# Reading a minibinder's interface with a MOSC-domain containing protein

Target sequence: MRLVSLQVGKIKDYEKFKSAFIKDIYLQNAFISTLGLSENEIADTKNHGGVFKAIFANATSNYKLWEEFLGKKLRYGAMGENLSLSGLDEKSVCVGDIHRLGEVVLQVSEPRSPCVKISKVHQKNDFCAKIFESGLSGWYYRVLKEGKCSVNTSLEITQKHPAKLSIMELNRLFYEPKTFLKQNPNLKEKIEQVKDILSKEWQKSIALRLKNQYDTSYMHNL

Starting binder: GKEEENRLLSMFIDAFLRYEASNGENKDALRELYRLERTSPPRLQRLFAFMIEQLQKELAARAAQ

Modelled complex:
């Protein structure tokens, strides 16, 4: 497991919105603080860059799928990640896992929720749908220990969370909640073991799925 | 078909951006988001429902500052 690429973004104008989604400023090394990378611009500072979302990571193994889907070559950071990591993915990365990257200690906090803006950025209307259906979302880290890291540094798993709730399992819960819960009867117990690691907003969204109360029917009354 | 899904996705994205740009005040855009979620094929319904939920969560977080 290795840091393959380290990048930050600047705010760019897209016709109807601004975004720093594309990370195309490549670094050989950086200092990671509890708020992430200082070189990284954030288009919405009121609602982004908190300790639960300090660093966005993505698996390099997923890039072939996205290049095939988009019909073009991609550079690392094209999915919005700061850290492009080899040797792990959404199936192996679990909520609460502790990773070491050089001097930095990171904890897996939550999946990255795809947004329809990614479809505009890549000029393919169904790209957000592809990410949602695949569960290959990437994930966020919170920073437990600040420090320096460099490209090609080994990534070490220093602790596996005992619940073993993967990023993929959470993504499947949101994609097909009824089917996935029936097929995975221990999922509720796993989620309970990590609830304090997840943000309050994630806990609320998950609770609706567990109670089968994610009903969109109230939307028909507007 | 593929053309129909692409059209529905384009309409959803446009309404999404209008609703977000208004910070949740454009009720006509919100009604269009729900209409598309309700009337689209099942595959797109799942996506649209999830996208509306995530956007409303984000807008609620902005209001709380």
């Amino acid at each position: 497991m290795r840091l393959v690429s380290l990048q930050v973004g600047k705010i760019k104008d897209y016709e109807k919105f601004k975004s720093a989604f594309i990370k195309d400023i490549y670094l050989q090394n950086a200092f990671i603080s509890t708020l992430g990378l200082s070189e990284n611009e954030i288009a919405d500072t009121k609602n982004h860059g908190g300790v639960f979302k300090a660093i966005f990571a993505n698996a390099t193994s997923n890039y072939k799928l996205w290049e095939e889907f988009l019909g073009k070559k991609l550079r690392y950071g094209a999915m919005g990640e700061n850290l492009s990591l080899s040797g792990l993915d959404e199936k192996s990365v679990c909520v609460g896992d502790i990773h070491r990257l050089g001097e930095v200690v990171l904890q897996v906090s939550e999946p990255r929720s795809p947004c329809v803006k990614i479809s505009k950025v890549h000029q393919k209307n169904d790209f957000c749908a592809k990410i949602f259906e695949s569960g290959l979302s990437g994930w966020y880290y919170r920073v437990l220990k600040e420090g320096k890291c460099s490209v090609n540094t080994s990534l070490e798993i220093t602790q596996k969370h005992p619940a073993k709730l993967s990023i993929m399992e959470l993504n499947r819960l949101f994609y097909e909640p009824k089917t996935f819960l029936k097929q995975n009867p221990n999922l509720k117990e796993k989620i309970e073991q990590v609830k304090d690691i997840l943000s309050k907003e994630w806990q609320k969204s998950i609770a609706l799925r567990l109670k089968n109360q994610y009903d969109t029917s109230y939307m028909h009354n507007l | 078909g593929k053309e129909e899904e692409n059209r529905l996705l384009s309409m959803f994205i446009d309404a999404f951006l209008r609703y977000e740009a208004s910070n949740g005040e454009n009720k006509d855009a919100l009604r269009e988001l729900y209409r598309l979620e309700r009337t689209s094929p099942p595959r797109l319904q799942r996506l649209f429902a999830f996208m509306i939920e995530q956007l409303q969560k984000e807008l609620a977080a902005r209001a709380a500052q």

Every structure and binding outcome here comes from computation, not from experiment.

## The flanking contacts and the helix 3 core

The binder's Phe16 rests on the target's Cys115 and Val116, and its Arg43 forms a salt bridge with the target's Glu133. How would F16E+R43M fare against the starting design, which serves as the template until a variant beats it?

Likely far worse. The pose shifts, Glu16 keeps only Val116, and Met43 moves to the target's Phe132 and Tyr175. Placing a charge on a nonpolar patch and removing an ion pair could both be costly.

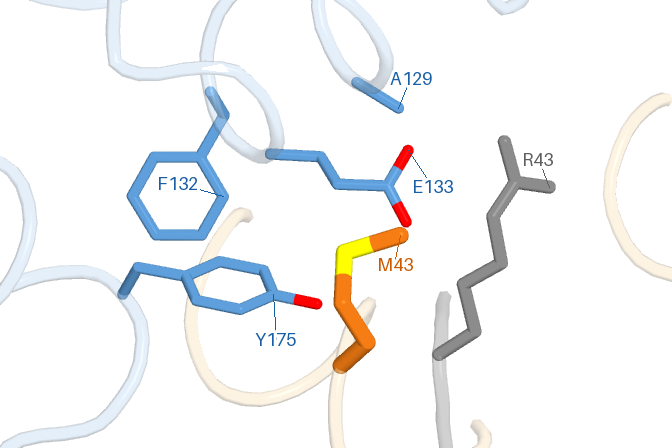
R43M near the target's Ala129, Phe132, Glu133 and Tyr175, with the old side chain gray, the new one orange and target residues blue. These views use one predicted model apiece and draw its polar contacts as dashes; the description keeps to bonds found in a majority of the models.

The binder's Leu47 sits against the target's Cys128, Ala129 and Phe132, while its Gln56 has no steady partner. Which way does predicted affinity move with L47I+Q56R?

It stays about level. Ile47 trades Cys128 for the target's Glu133, and Arg56 only grazes the target's Leu222. A similarly sized hydrophobe seems to serve equally well at 47.

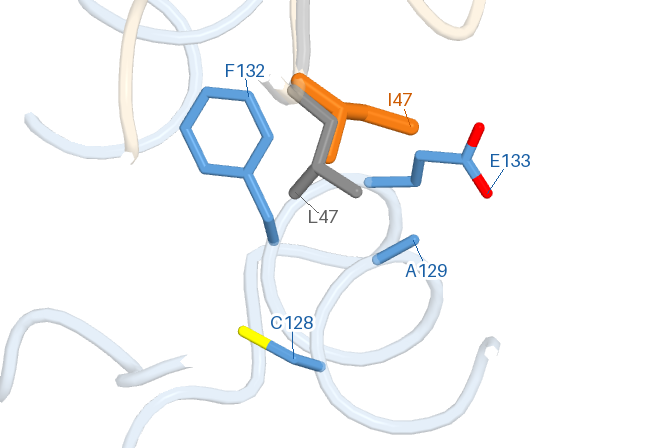
L47I beside the target's Cys128, Ala129, Phe132 and Glu133.

The binder's Asn6 and Glu37 hydrogen-bond to the target's Asn125 and Thr216, respectively. True or false: N6Y+E37N would outperform the template in predicted binding.

False, it falls far short. No reliable pose emerges, so contacts cannot show which mutation is responsible.

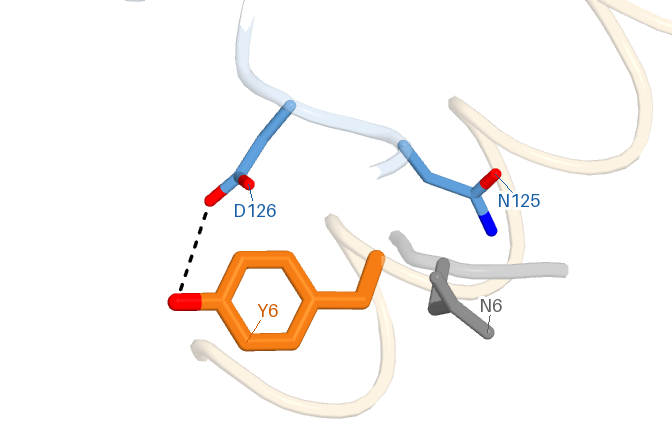
N6Y near the target's Asn125 and Asp126.

The binder's Leu9 lies along the target's Asn125 and Asp126, and its Phe50 nestles against the target's Ser113, Phe132 and Phe174. If L9R+F50S went in, would the modelled complex be more or less stable?

Far less stable, with no trustworthy pose. Serine probably leaves a gap beside the two target rings, though Arg9 may also interfere.

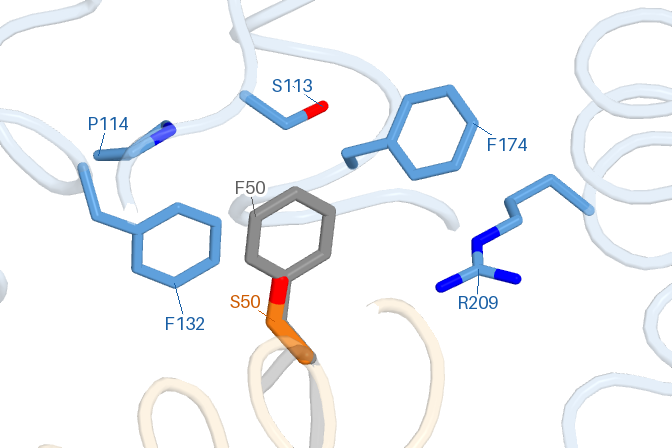
F50S, laid onto the template's pose, with the target's Ser113, Pro114, Phe132, Phe174 and Arg209.

Were the binder to carry E20Y+F50M, replacing Glu20's salt bridge to the target's Lys117 and that same Phe50 ring, how would it fare?

Likely far worse, and its placement is uncertain. Methionine is hydrophobic but lacks a flat aromatic face, and tyrosine cannot supply the charge that paired with lysine.

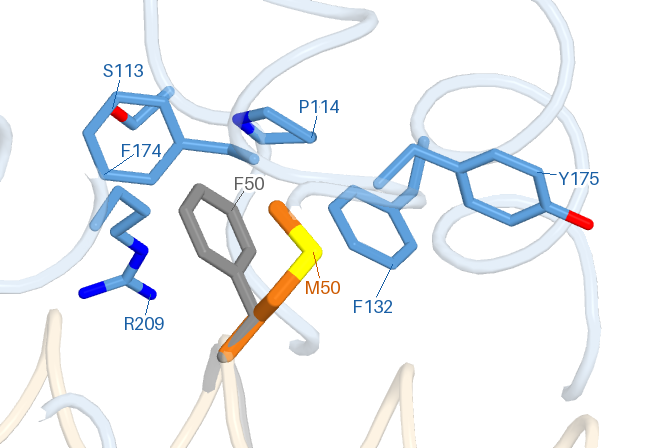
F50M, laid onto the template's pose, with the target's Ser113, Pro114, Phe132, Phe174, Tyr175 and Arg209.

Which way does predicted affinity move with E20Y+F50L, which alters the same salt bridge and ring contacts?

Steeply downward, again without a dependable pose. Every replacement of Phe50 has fared poorly, suggesting that the ring matters, but Tyr20 could account for both this result and the previous one.

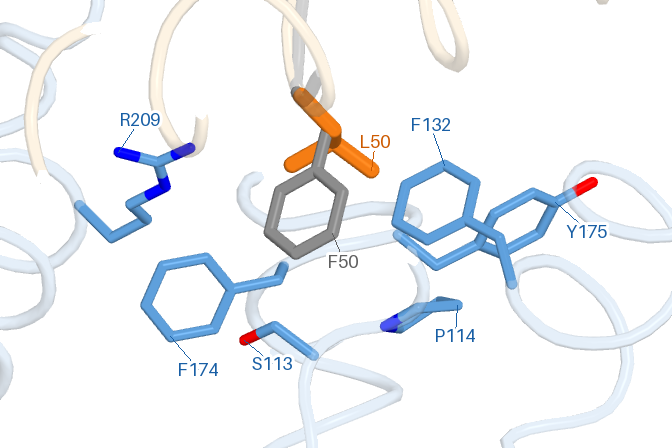
F50L, laid onto the template's pose, with the target's Ser113, Pro114, Phe132, Phe174, Tyr175 and Arg209.

## Charged side chains around the core

The binder's Arg38 brushes the target's Met219, and its Arg43 pairs with the target's Glu133. True or false: R38L+R43Q would outperform the template in predicted binding.

False, it does far worse. Leu38 and Gln43 only skim the target's Thr216 and Tyr175, respectively, and the binder's Leu47 loses the target's Cys128. Since Arg38 touched so little, losing Arg43 is the likelier cause.

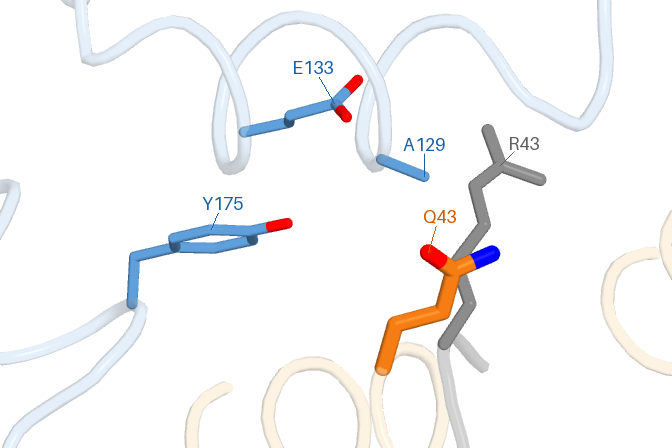
R43Q near the target's Ala129, Glu133 and Tyr175.

The binder's Glu20 pairs with the target's Lys117, and its Lys57 leans on the target's Glu201. If E20D+K57M went in, would the modelled complex be more or less stable?

More stable, and this variant becomes the template. The shorter Asp20 hardly reaches Lys117 in this model, while Met57 touches both Glu201 and the target's Lys204. Methionine may suit the nonpolar stems of those side chains, but contacts also shift elsewhere, and neither mutation is tested alone.

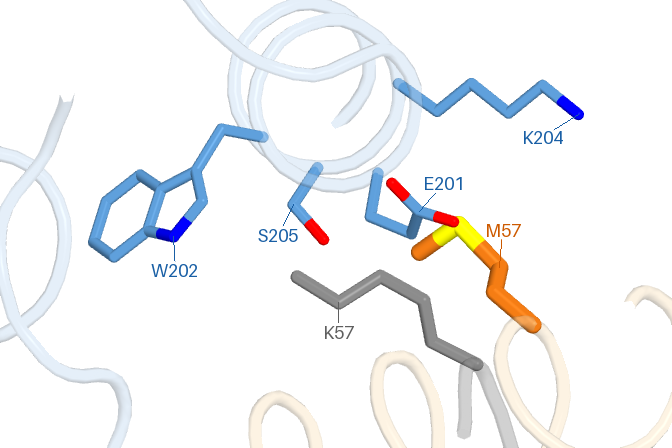
K57M beside the target's Glu201, Trp202, Lys204 and Ser205.

The binder's Phe12 touches the target's Val116, while its Arg43 now only brushes the target's Ala129, Phe132 and Tyr175. How would F12M+R43K fare against the new template?

Likely far worse. Neither new side chain holds a steady contact. Positive charge at 43 may not be enough without arginine's reach and shape, although losing the Phe12 ring could matter as much.

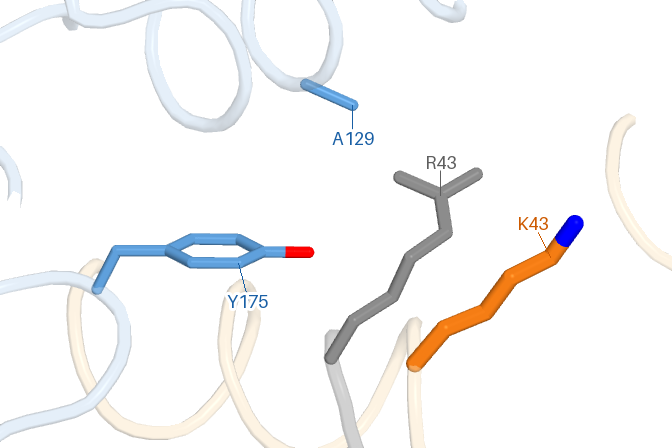
R43K near the target's Ala129 and Tyr175.

## The patch around the target's Val116

The binder's Leu47 now contacts the target's Pro114, Ala129 and Phe132, and its Met51 contacts the target's Pro114, Val116 and Cys128. Which way does predicted affinity move with L47F+M51Q?

Upward, so both mutations join the template. Phe47 spans the target's Val116, Cys128, Ala129 and Phe132. Gln51 hydrogen-bonds to the backbone of Pro114 and Val116 while lying against the target's Cys115 and Val116. The two plausibly cooperate, the ring covering nonpolar surface and the amide satisfying exposed backbone groups.

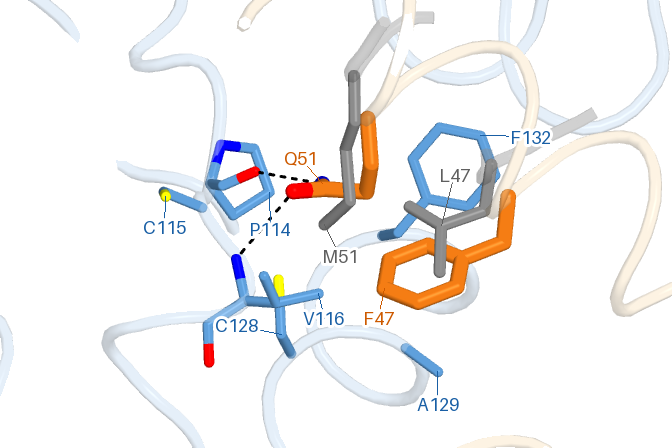
M51Q and L47F among the target's Pro114, Cys115, Val116, Cys128, Ala129 and Phe132.

## The rim of the interface

The binder's Ser10 grazes the target's Asn125, and its Met57 rests on the target's Glu201. True or false: S10H+M57H would outperform the template in predicted binding.

False, the two roughly tie. Each histidine keeps its predecessor's contact. The binder's Arg43, paired with the target's Glu133 again in this template, loses that salt bridge with no net penalty, so the bridge alone may not explain the earlier results at 43.

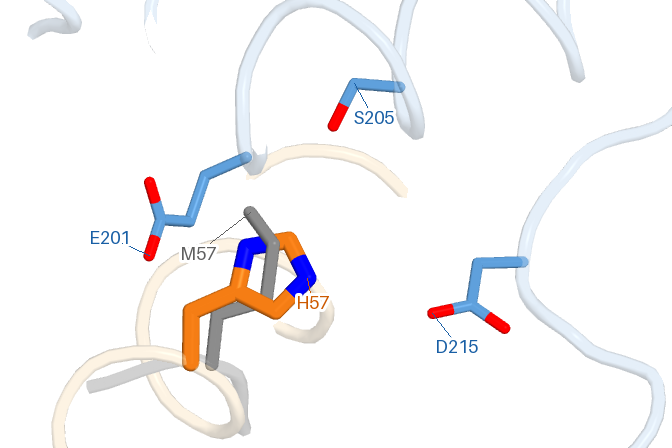
M57H near the target's Glu201, Ser205 and Asp215.

The binder's Asn6 hydrogen-bonds to the target's Asn125, and its Gln54 lightly touches the target's Ser113 and Ser205. If N6D+Q54M went in, would the modelled complex be more or less stable?

About equally stable. Asp6, close to asparagine in shape, keeps the hydrogen bond. Met54 settles against the target's Ser113, Pro114 and Cys115, but the added contact brings no evident gain.

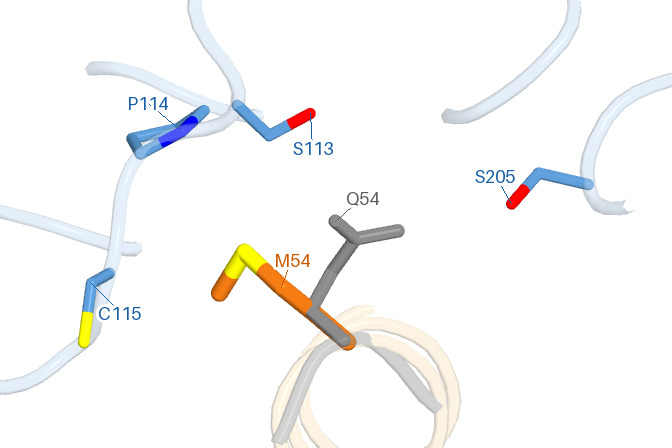
Q54M beside the target's Ser113, Pro114, Cys115 and Ser205.

The binder's Leu9 lies along the target's Asn125 and Asp126, and its Arg46 hydrogen-bonds to the backbone of the target's Tyr175. How would L9Q+R46H fare?

Likely on par with the template. Gln9 keeps both polar neighbors, and His46 rests on the target's Pro177 instead. The backbone bond appears replaceable.

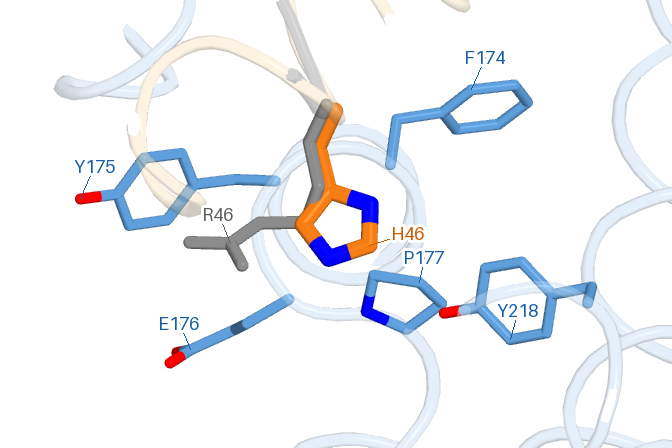
R46H near the target's Phe174, Tyr175, Glu176, Pro177 and Tyr218.

## The helix 3 face and its neighbors

The binder's Leu17 contacts the target's Lys16, Phe17, Lys117 and Lys120, and its Gln51 bonds to the target backbone at Pro114 and Val116. Which way does predicted affinity move with L17E+Q51F?

Sharply downward. Glu17 gains a salt bridge to Lys120 but loses Lys16 and Lys117. Phe51 touches the target's Pro114, Val116, Cys128 and Phe132, yet its ring cannot make the backbone bonds. Methionine managed without them, so the ring's bulk or the loss of leucine's packing may add to the cost.

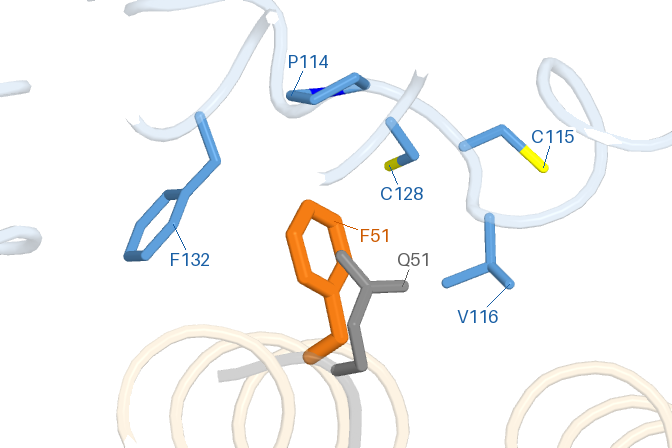
Q51F among the target's Pro114, Cys115, Val116, Cys128 and Phe132.

The binder's Arg46 bonds to the target's Tyr175 backbone, and its Phe47 covers the target's Val116, Cys128, Ala129 and Phe132. True or false: R46L+F47Y would outperform the template in predicted binding.

False, they come out about even. Leu46 finds the target's Pro177, as histidine did, and Tyr47 keeps all its partners except Val116. A ring of similar size seems acceptable at 47.

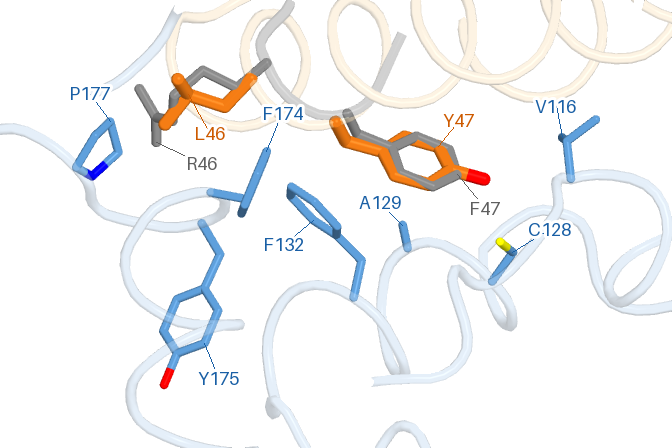
F47Y and R46L with the target's Val116, Cys128, Ala129, Phe132, Phe174, Tyr175 and Pro177.

The binder's Glu53 hydrogen-bonds to the target's Ser205 and pairs with its Arg209. The binder's Glu58 bonds to the target's Asn47 but sits near the like-charged Asp44. If E53Q+E58T went in, would the modelled complex be more or less stable?

About equally stable. Gln53 bonds to the backbone of Ser205 and Arg209 and touches the target's Leu208, while Thr58 retains Asn47. New hydrogen bonds and relief from repulsion may offset the lost salt bridge.

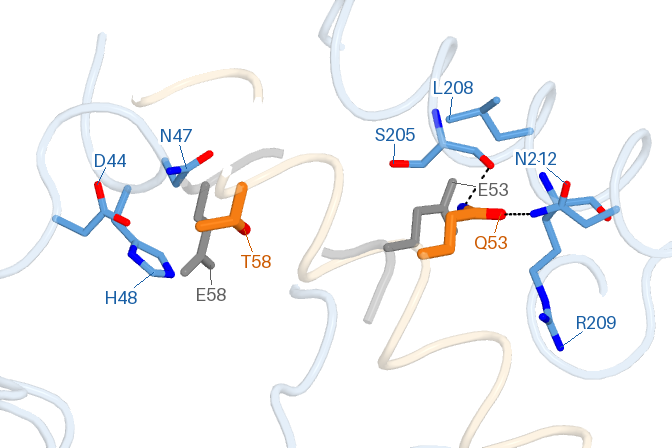
E53Q and E58T with the target's Asp44, Asn47, His48, Ser205, Leu208, Arg209 and Asn212.

The binder's Phe47 occupies the patch from the target's Val116 to its Phe132, and Gln54 skims the target's Ser113 and Ser205. How would F47W+Q54N fare?

Likely worse. Trp47 adds the target's Pro114, and Asn54 only grazes Ser113. The binder's Phe16 and Arg43 lose packing against the target's Lys117 and Glu133, respectively, hinting that the larger ring displaces nearby contacts, though Asn54 may contribute.

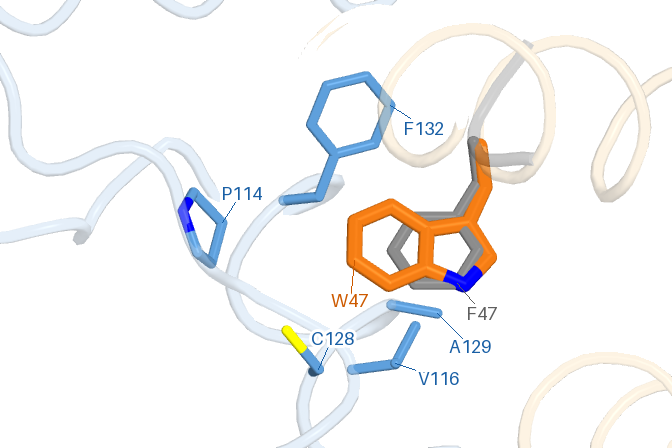
F47W among the target's Pro114, Val116, Cys128, Ala129 and Phe132.

Which way does predicted affinity move with L9I+F47Q, changing the binder's leucine beside the target's Asn125 and Asp126 and its ring on that same patch?

Far downward. Ile9 keeps both neighbors, but Gln47 retains only the target's Ala129 and Phe132, and the binder's Asn6 and Arg43 lose their polar bonds. A polar amide on this nonpolar surface is the likelier cause.

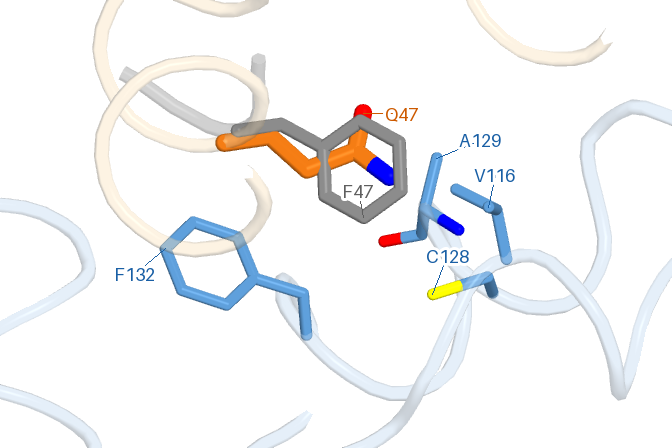
F47Q beside the target's Val116, Cys128, Ala129 and Phe132.

## What the target wants

The best design carries E20D+L47F+M51Q+K57M and is predicted to bind far better than the start, with a confidently modelled interface.

Its sequence: GKEEENRLLSMFIDAFLRYDASNGENKDALRELYRLERTSPPRLQRFFAFQIEQLQMELAARAAQ

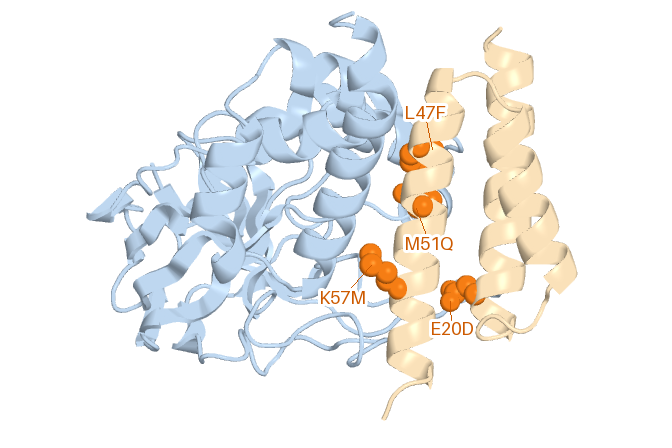
The whole final complex, with the target pale blue, the binder pale orange and side chains that differ from the start as orange spheres.

The predictions favor a core on binder helix 3: phenylalanine or tyrosine at 47 over the target's Cys128, Ala129 and Phe132, phenylalanine at 50 against its Phe132 and Phe174, and glutamine at 51 bonding to its Pro114 and Val116 backbone. They also favor keeping Arg43 near the target's Glu133.

On binder helix 1, the favored design has hydrophobic Ile13, Phe16 and Leu17 around the target's Val116, Lys117 and Lys120, and acidic Asp14 and Asp20 paired with the target's Lys16 and Lys117. Methionine or histidine suits binder position 57, and positions 46, 53, 54 and 58 tolerate some substitution.

The predictions argue against acids at binder positions 16 and 17, glutamine or tryptophan at 47, a nonaromatic residue at 50, phenylalanine at 51 and replacement of Arg43. Because every variant carries paired mutations, each of these preferences remains an inference.